# Shaping a minibinder's interface with acyl carrier protein

The target is a bacterial acyl carrier protein: MSVNLETVARQKLAAVLTSPVEIGLLDADANMRDAYGLTSLNKILFITSLCQEAGINLTGLTEGDLAHMNTLGDVIRILAPLVDAPAVNHLQGA

The starting design is an 83-residue minibinder: SPTLKDVYEIERKKLKKLLEDNPDVYSEREIKEALKHVEDVYEAHVKKGKELGLGDSPGLVNSLRDTLAKLIQLIQGFVKANQ

Computed backbone of the complex, before any changes:
């Protein structure tokens, strides 16, 4: 059973926004800064929270990856390959 | 051997200093939110260690260290880009 990355991502994005937004109404193609006021710091907090929930080890992310995460769709696209990469991260982490 | 708490305290201090040294970039609210996030990550690792019987195993401690170091690295990159 894989984690539904989109659902978790929507939940974690909503959790860092200052204004309530229903998770189903988040526009996956909208620039998160422009549409939702996501700051650079809150973006980092959002991504680390999402990775923790989805079991993704952050060491696989680069600053370049973060710079390309402008929409919720970008986040899902960039993180999806890192989900279920258990050989190295699970053996070294808990 | 370092514990989860040892790692948490070290990395929290590093992050706190980084954010407070850049007051033109980070508000007091943002600093509190970031430090709360670090605490939440630490507590999640403690909970995982208890649930899996791992305690302060080197693997779990290294996972926490790597996660928090990466968080700080990403924040440092943003500070540098805004100078």
């Amino acid at each position: 059973m894989s984690v539904n990355l989109e659902t978790v991502a929507r939940q974690k994005l909503a959790a860092v926004l200052t204004s309530p937004v229903e998770i189903g109404l988040l526009d996956a193609d909208a620039n998160m800064r422009d549409a939702y006021g996501l700051t650079s710091l809150n973006k980092i907090l959002f991504i680390t929270s999402l990775c923790q929930e989805a079991g993704i080890n952050l060491t696989g992310l680069t600053e370049g990856d973060l710079a390309h995460m402008n929409t919720l769709g970008d986040v899902i696209r960039i993180l999806a390959p890192l989900v279920d990469a258990p050989a190295v991260n699970h053996l070294q982490g808990a | 051997s370092p514990t989860l708490k040892d790692v948490y305290e070290i990395e929290r201090k590093k992050l706190k200093k980084l954010l407070e040294d850049n007051p033109d970039v980070y508000s007091e609210r943002e600093i509190k939110e970031a430090l709360k996030h670090v605490e939440d990550v630490y507590e999640a690792h403690v909970k995982k260690g208890k649930e899996l019987g791992l305690g302060d195993s080197p693997g779990l401690v290294n996972s926490l260290r790597d996660t928090l170091a990466k968080l700080i690295q990403l924040i440092q990159g943003f500070v540098k880009a805004n100078q």

The site combines helical target residues, including L41, I44, L45 and T48, with a stretch of helix and loop from L58 to L66. The binder meets it with helices 2 and 3 and one loop residue. All structures and binding effects described here are computed, not measured. Each candidate is made from, and compared with, the parent sequence, meaning the best design so far.

## Helix 2 and the preceding loop

The first candidate carries H37Y. On binder helix 2, H37 rests against target L45, T48 and S49 and hydrogen bonds to T48. In the prediction, the variant seems to bind about as strongly as the parent sequence, which is retained. Y37 touches the same residues and bonds to the backbone of target S49 instead, while binder L71 loses contact with target T48. One polar ring can apparently stand in for another.

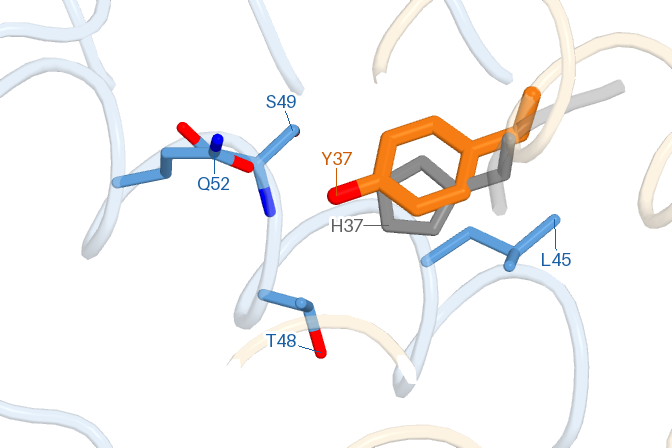
H37Y is shown with the old side chain in gray, the new one in orange, and target L45, T48, S49 and Q52 in blue. These views use one predicted model apiece and draw its polar contacts as dashes; the text goes by what most predictions agree on, which may be fewer bonds.

Y26W enlarges a binder loop residue that leans on target L41. As modelled, the variant should bind as well as the parent sequence, and it is not adopted. W26 still reaches only L41, so the larger ring appears to add little.

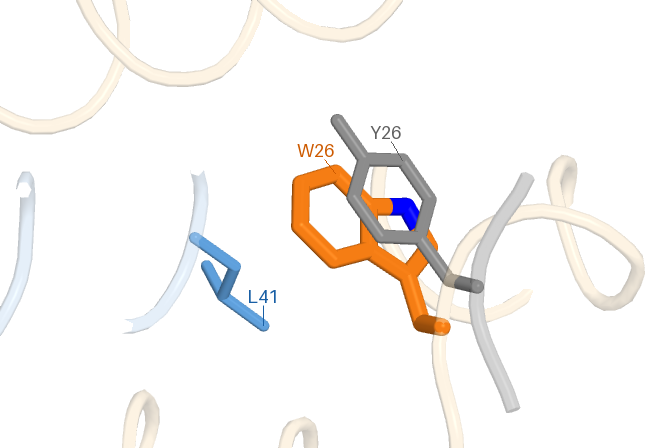
Y26W is shown beside target L41.

## The contact face of helix 3

K70V shortens a lysine that lies along target L58, T59 and L61 and hydrogen bonds to the L61 backbone. The substitution has essentially no predicted effect on binding, and K70 stays. V70 touches only target L58, and the contacts do not explain why this loss is tolerated.

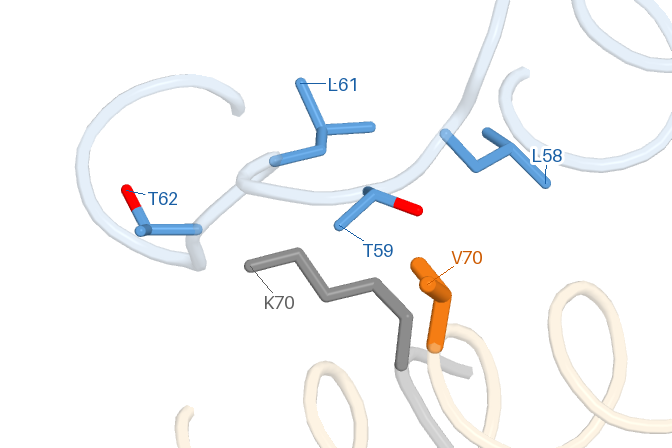
K70V is shown with target L58, T59, L61 and T62.

The next candidate pairs L74K with G77Y. Binder L74 sits against target I44, E63 and L66, while G77 only grazes E63. The variant is expected to bind far less avidly than the parent sequence and is dropped. It cannot be placed reliably on the target, so its contacts are unknown. A charge among hydrophobic side chains could be costly, as could a bulky ring replacing glycine, but the two effects cannot be separated.

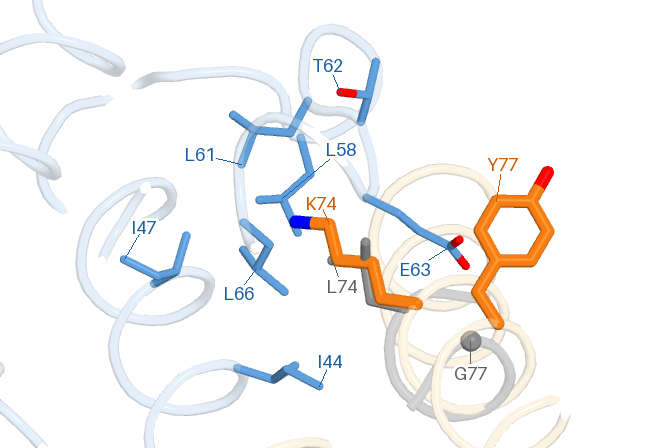
L74K and G77Y are laid onto the parent's pose, near target I44, L61, E63 and L66.

L71I alters a helix 3 leucine that contacts target T48. From the modelling, it seems that this variant binds more strongly, and it becomes the parent sequence. I71 keeps T48 and also reaches target L58, although that contact does not appear in every model. Isoleucine branches closer to the backbone than leucine, which may give a better fit at the same size.

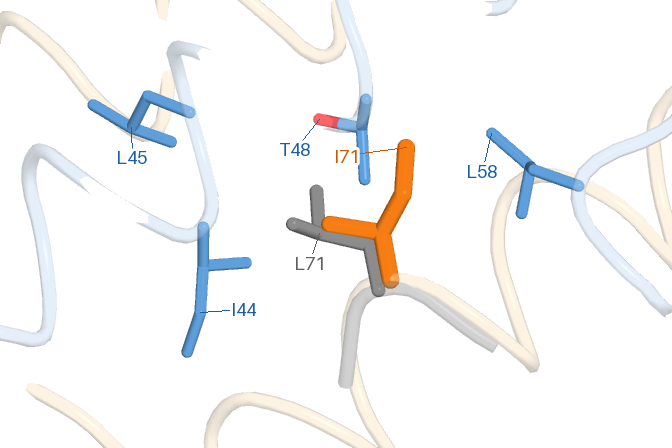
L71I is shown among target I44, L45, T48 and L58.

## Contacts near target L41, T59 and E63

Y26F and Q73E come together. Binder Y26 lies against target L41, and Q73 on helix 3 just brushes target E63. By prediction, the variant should bind more tightly than the parent sequence, so both substitutions are carried forward. F26 stays on L41, and E73 remains a marginal contact. Removing a hydroxyl may suit the nonpolar leucine, but the unchanged contacts do not explain the gain, and neither substitution can be credited alone.

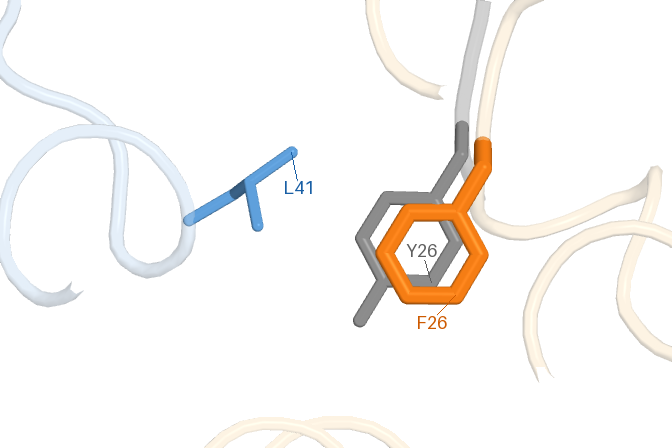
Y26F is shown next to target L41.

K70L replaces the lysine lying along target L58, T59 and L61, which in this parent hydrogen bonds to the backbones of both T59 and L61. The substitution is predicted to weaken binding greatly and is discarded. L70 retains only L58, and binder H37 loses its packing against target T48. Leucine's side chain cannot donate hydrogen bonds, but neither could the tolerated valine. The lysine may matter more in this parent, where it makes the additional bond.

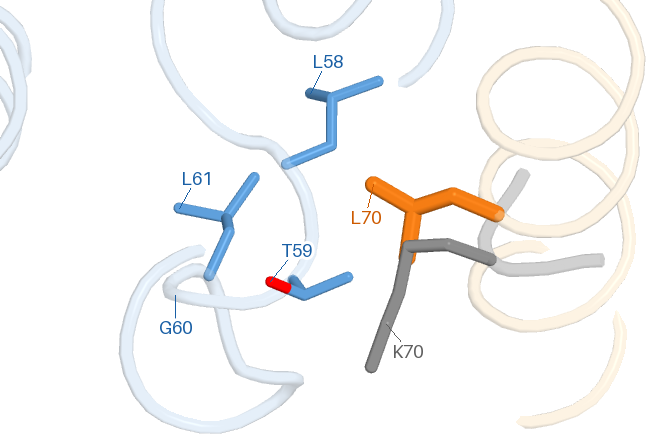
K70L is shown alongside target L58, T59, G60 and L61.

G59V and D66W both fall on helix 3. Binder G59 has no consistent partner, and D66 now only skims target T59. The variant is expected to bind about as well as the parent sequence, and neither substitution is kept. V59 reaches target L91, near the chain's end, while W66 still hardly meets T59. Extra bulk here appears to bring no net benefit.

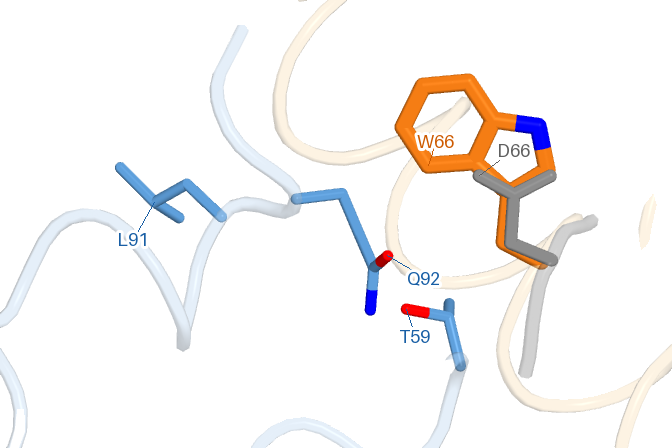
D66W is shown with target T59, L91 and Q92.

Another helix 3 candidate combines L60R with I75L. Binder L60 makes no lasting target contact, whereas I75 presses against target L41 and I44. The modelled variant seems to bind less strongly than the parent sequence and is set aside. R60 finds no stable partner, and L75 touches the same two residues. Either the altered branching or the added charge could be responsible, and the contacts do not settle which.

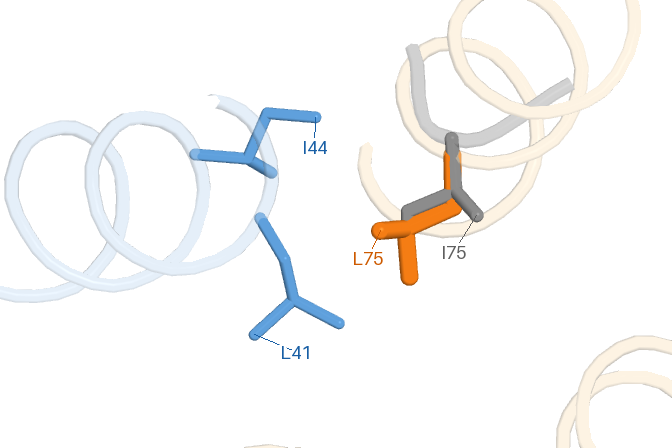
I75L is shown facing target L41 and I44.

## Helix 3 and the surface around target I44 and L58

L74M puts an unbranched side chain where leucine now contacts target I44, T62, E63 and L66. The substitution weakens predicted binding, so L74 stays. M74 keeps I44 and L66 but trades T62 and E63 for target L58 and L61. Binder T67 also loses its contact with target L58, and binder K70 its bond to target T59. Methionine is hydrophobic too, but its longer reach may unsettle its neighbors.

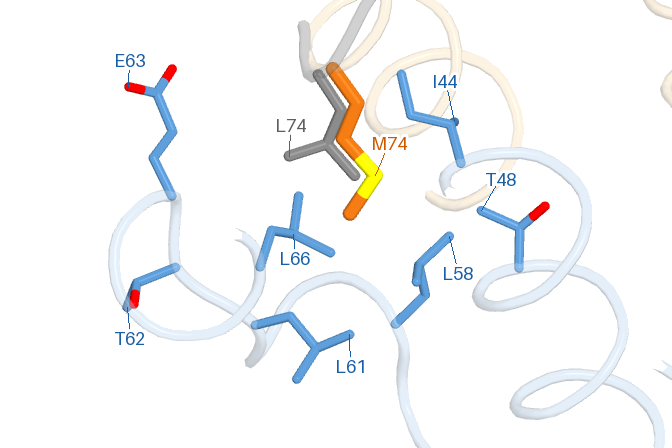
L74M is shown among target I44, L58, L61, T62, E63 and L66.

L74V shortens the same leucine, which bridges target I44, T62, E63 and L66. In the computed comparison, this variant is likely to bind far less avidly than the parent sequence, and it is not retained. No dependable bound arrangement emerges. Valine may be too short to span the two parts of the site, and it favors helices less than leucine does.

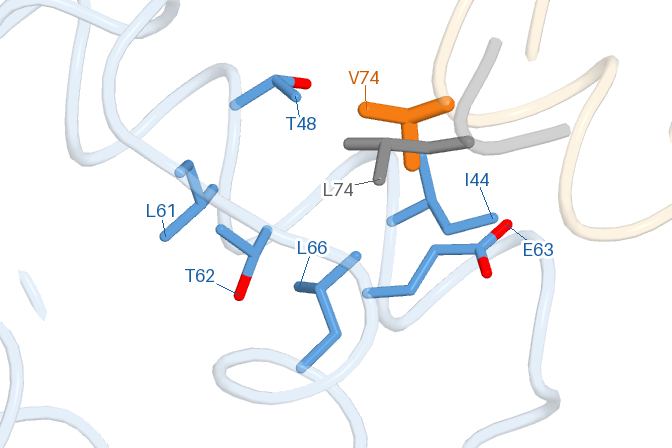
L74V is shown with target I44, T62, E63 and L66.

L60V trims a binder residue that has no regular target partner. The variant seems, in the model, to bind about as strongly as the parent sequence, which remains in place. V60 likewise makes no sustained contact, suggesting that this position lies outside the working interface.

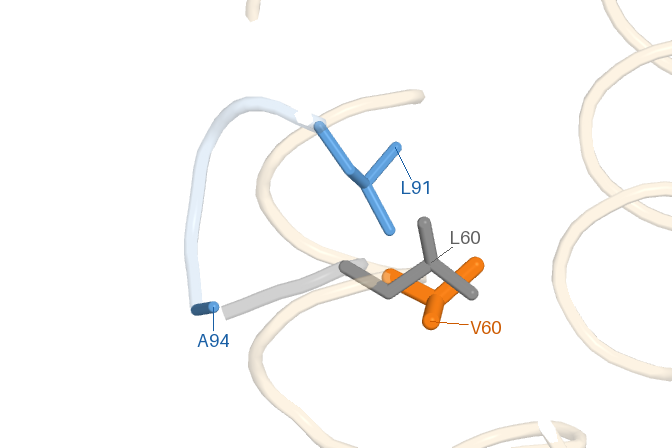
L60V is shown with target L91 and A94.

L74I keeps the size of the leucine facing target I44, T62, E63 and L66 but moves its branch point. By prediction, the variant should bind far less tightly than the parent sequence, and it is rejected. I74 touches only target I44 and L61, and binder T67 parts from target L58. A new hydrogen bond from binder E33 to target N42 and a contact between binder F78 and target I44 do not compensate. Together with valine, this suggests that position 74 tolerates branching near the backbone poorly.

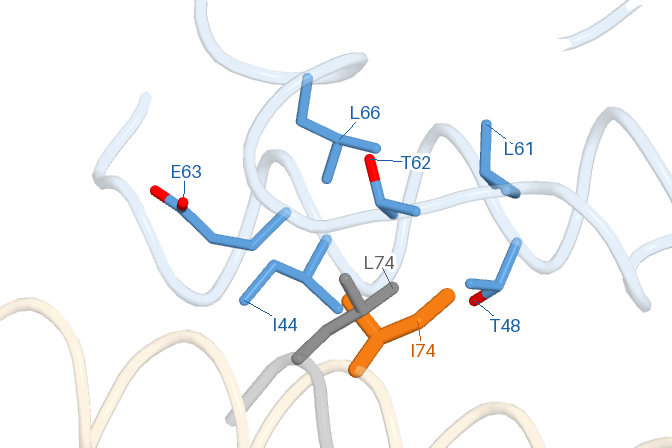
L74I is shown amid target I44, L61, T62, E63 and L66.

K70M keeps a long, flexible side chain but removes the amine of the lysine that contacts target L58 and bonds to target T59 and L61. The substitution is computed to weaken binding sharply and is not kept. M70 touches L58 and T59 but loses L61 and both backbone bonds. As with leucine, hydrophobic contact seems unable to replace those bonds in this parent.

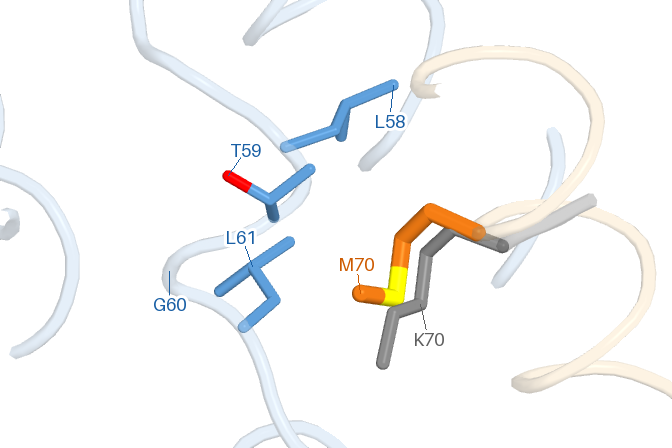
K70M is shown beside target L58, T59, G60 and L61.

D66I makes a hydrophobic residue of the binder aspartate that lightly touches target T59. The variant is expected to bind about as well as the parent sequence, so D66 remains. I66 settles more fully against T59, but this contact apparently contributes little, consistent with the earlier tryptophan candidate.

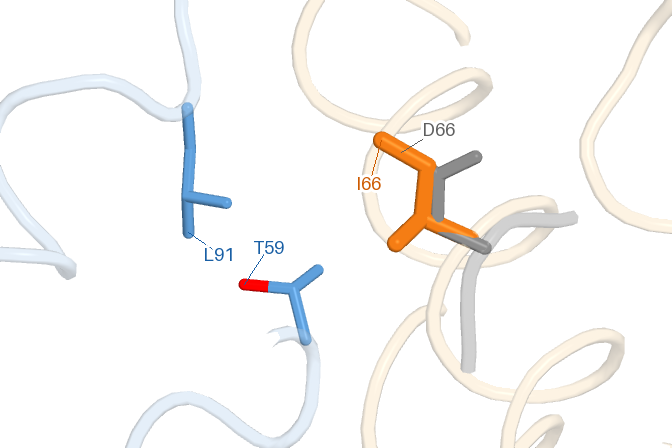
D66I is shown with target T59 and L91.

## Along the target from S40 to S49

H37S removes the helix 2 ring that covers target L45, T48 and S49 and hydrogen bonds to T48. It seems from the prediction that the variant binds far less strongly than the parent sequence, and H37 stays. S37 scarcely reaches L45 and T48. Binder K70 loses its bond to target T59, although binder I71 picks up target L58. Since tyrosine is tolerated here, serine probably lacks the reach to pack and hydrogen bond across the gap.

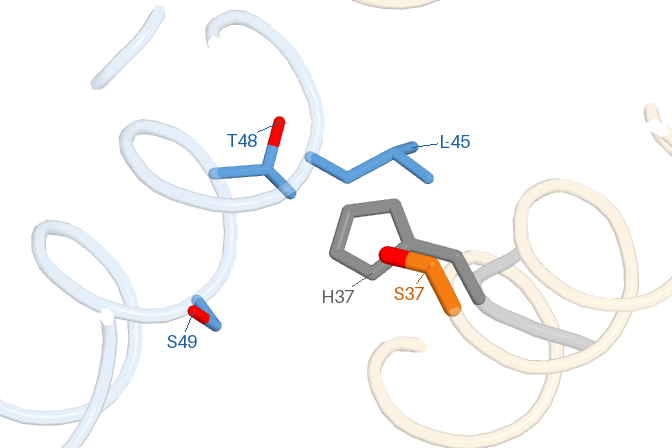
H37S is shown opposite target L45, T48 and S49.

F78V replaces a large ring near the end of helix 3 that rests on target S40. As modelled, the variant should bind far more tightly, and it becomes the parent sequence. V78 keeps the S40 contact, and binder E30 now meets target T39. A smaller side chain may let this edge of the binder seat more closely.

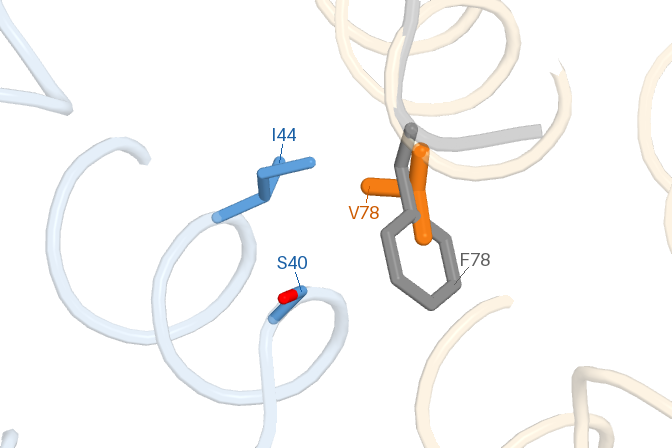
F78V is shown near target S40 and I44.

## The whole interface

The best design overall carries Y26F, L71I, Q73E and F78V. Its interface is confidently modelled, and it is predicted to bind far more strongly than the starting design.

Its sequence is: SPTLKDVYEIERKKLKKLLEDNPDVFSEREIKEALKHVEDVYEAHVKKGKELGLGDSPGLVNSLRDTLAKIIELIQGVVKANQ

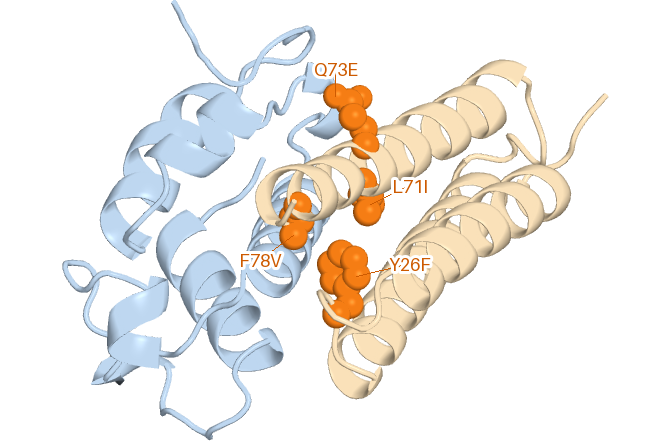
The final complex shows the target in pale blue and the binder in pale orange, with side chains that differ from the start as orange spheres.

The predictions favor a precisely shaped hydrophobic face on binder helix 3. Leucine is preferred at 74, against target I44, L66 and their neighbors. Isoleucine suits 71, over target T48, and compact valine suits 78, beside target S40. Binder I75 and F26 cover target L41, although the evidence favoring them, as for binder E73, comes from paired substitutions.

Polar contacts flank this face. Binder position 37 favors a ring that can both pack and hydrogen bond around target T48 and S49, and position 70 favors lysine, bonded to the backbone of target T59 and L61. In the final model, binder E30 adds a hydrogen bond to target T39.

The predictions argue against methionine, valine or isoleucine at binder position 74, serine at 37, and leucine or methionine at 70. They also give little reason to add hydrophobic bulk at 59 or 66. This target appears to reward side chains that fit its surface more than those that merely add contact.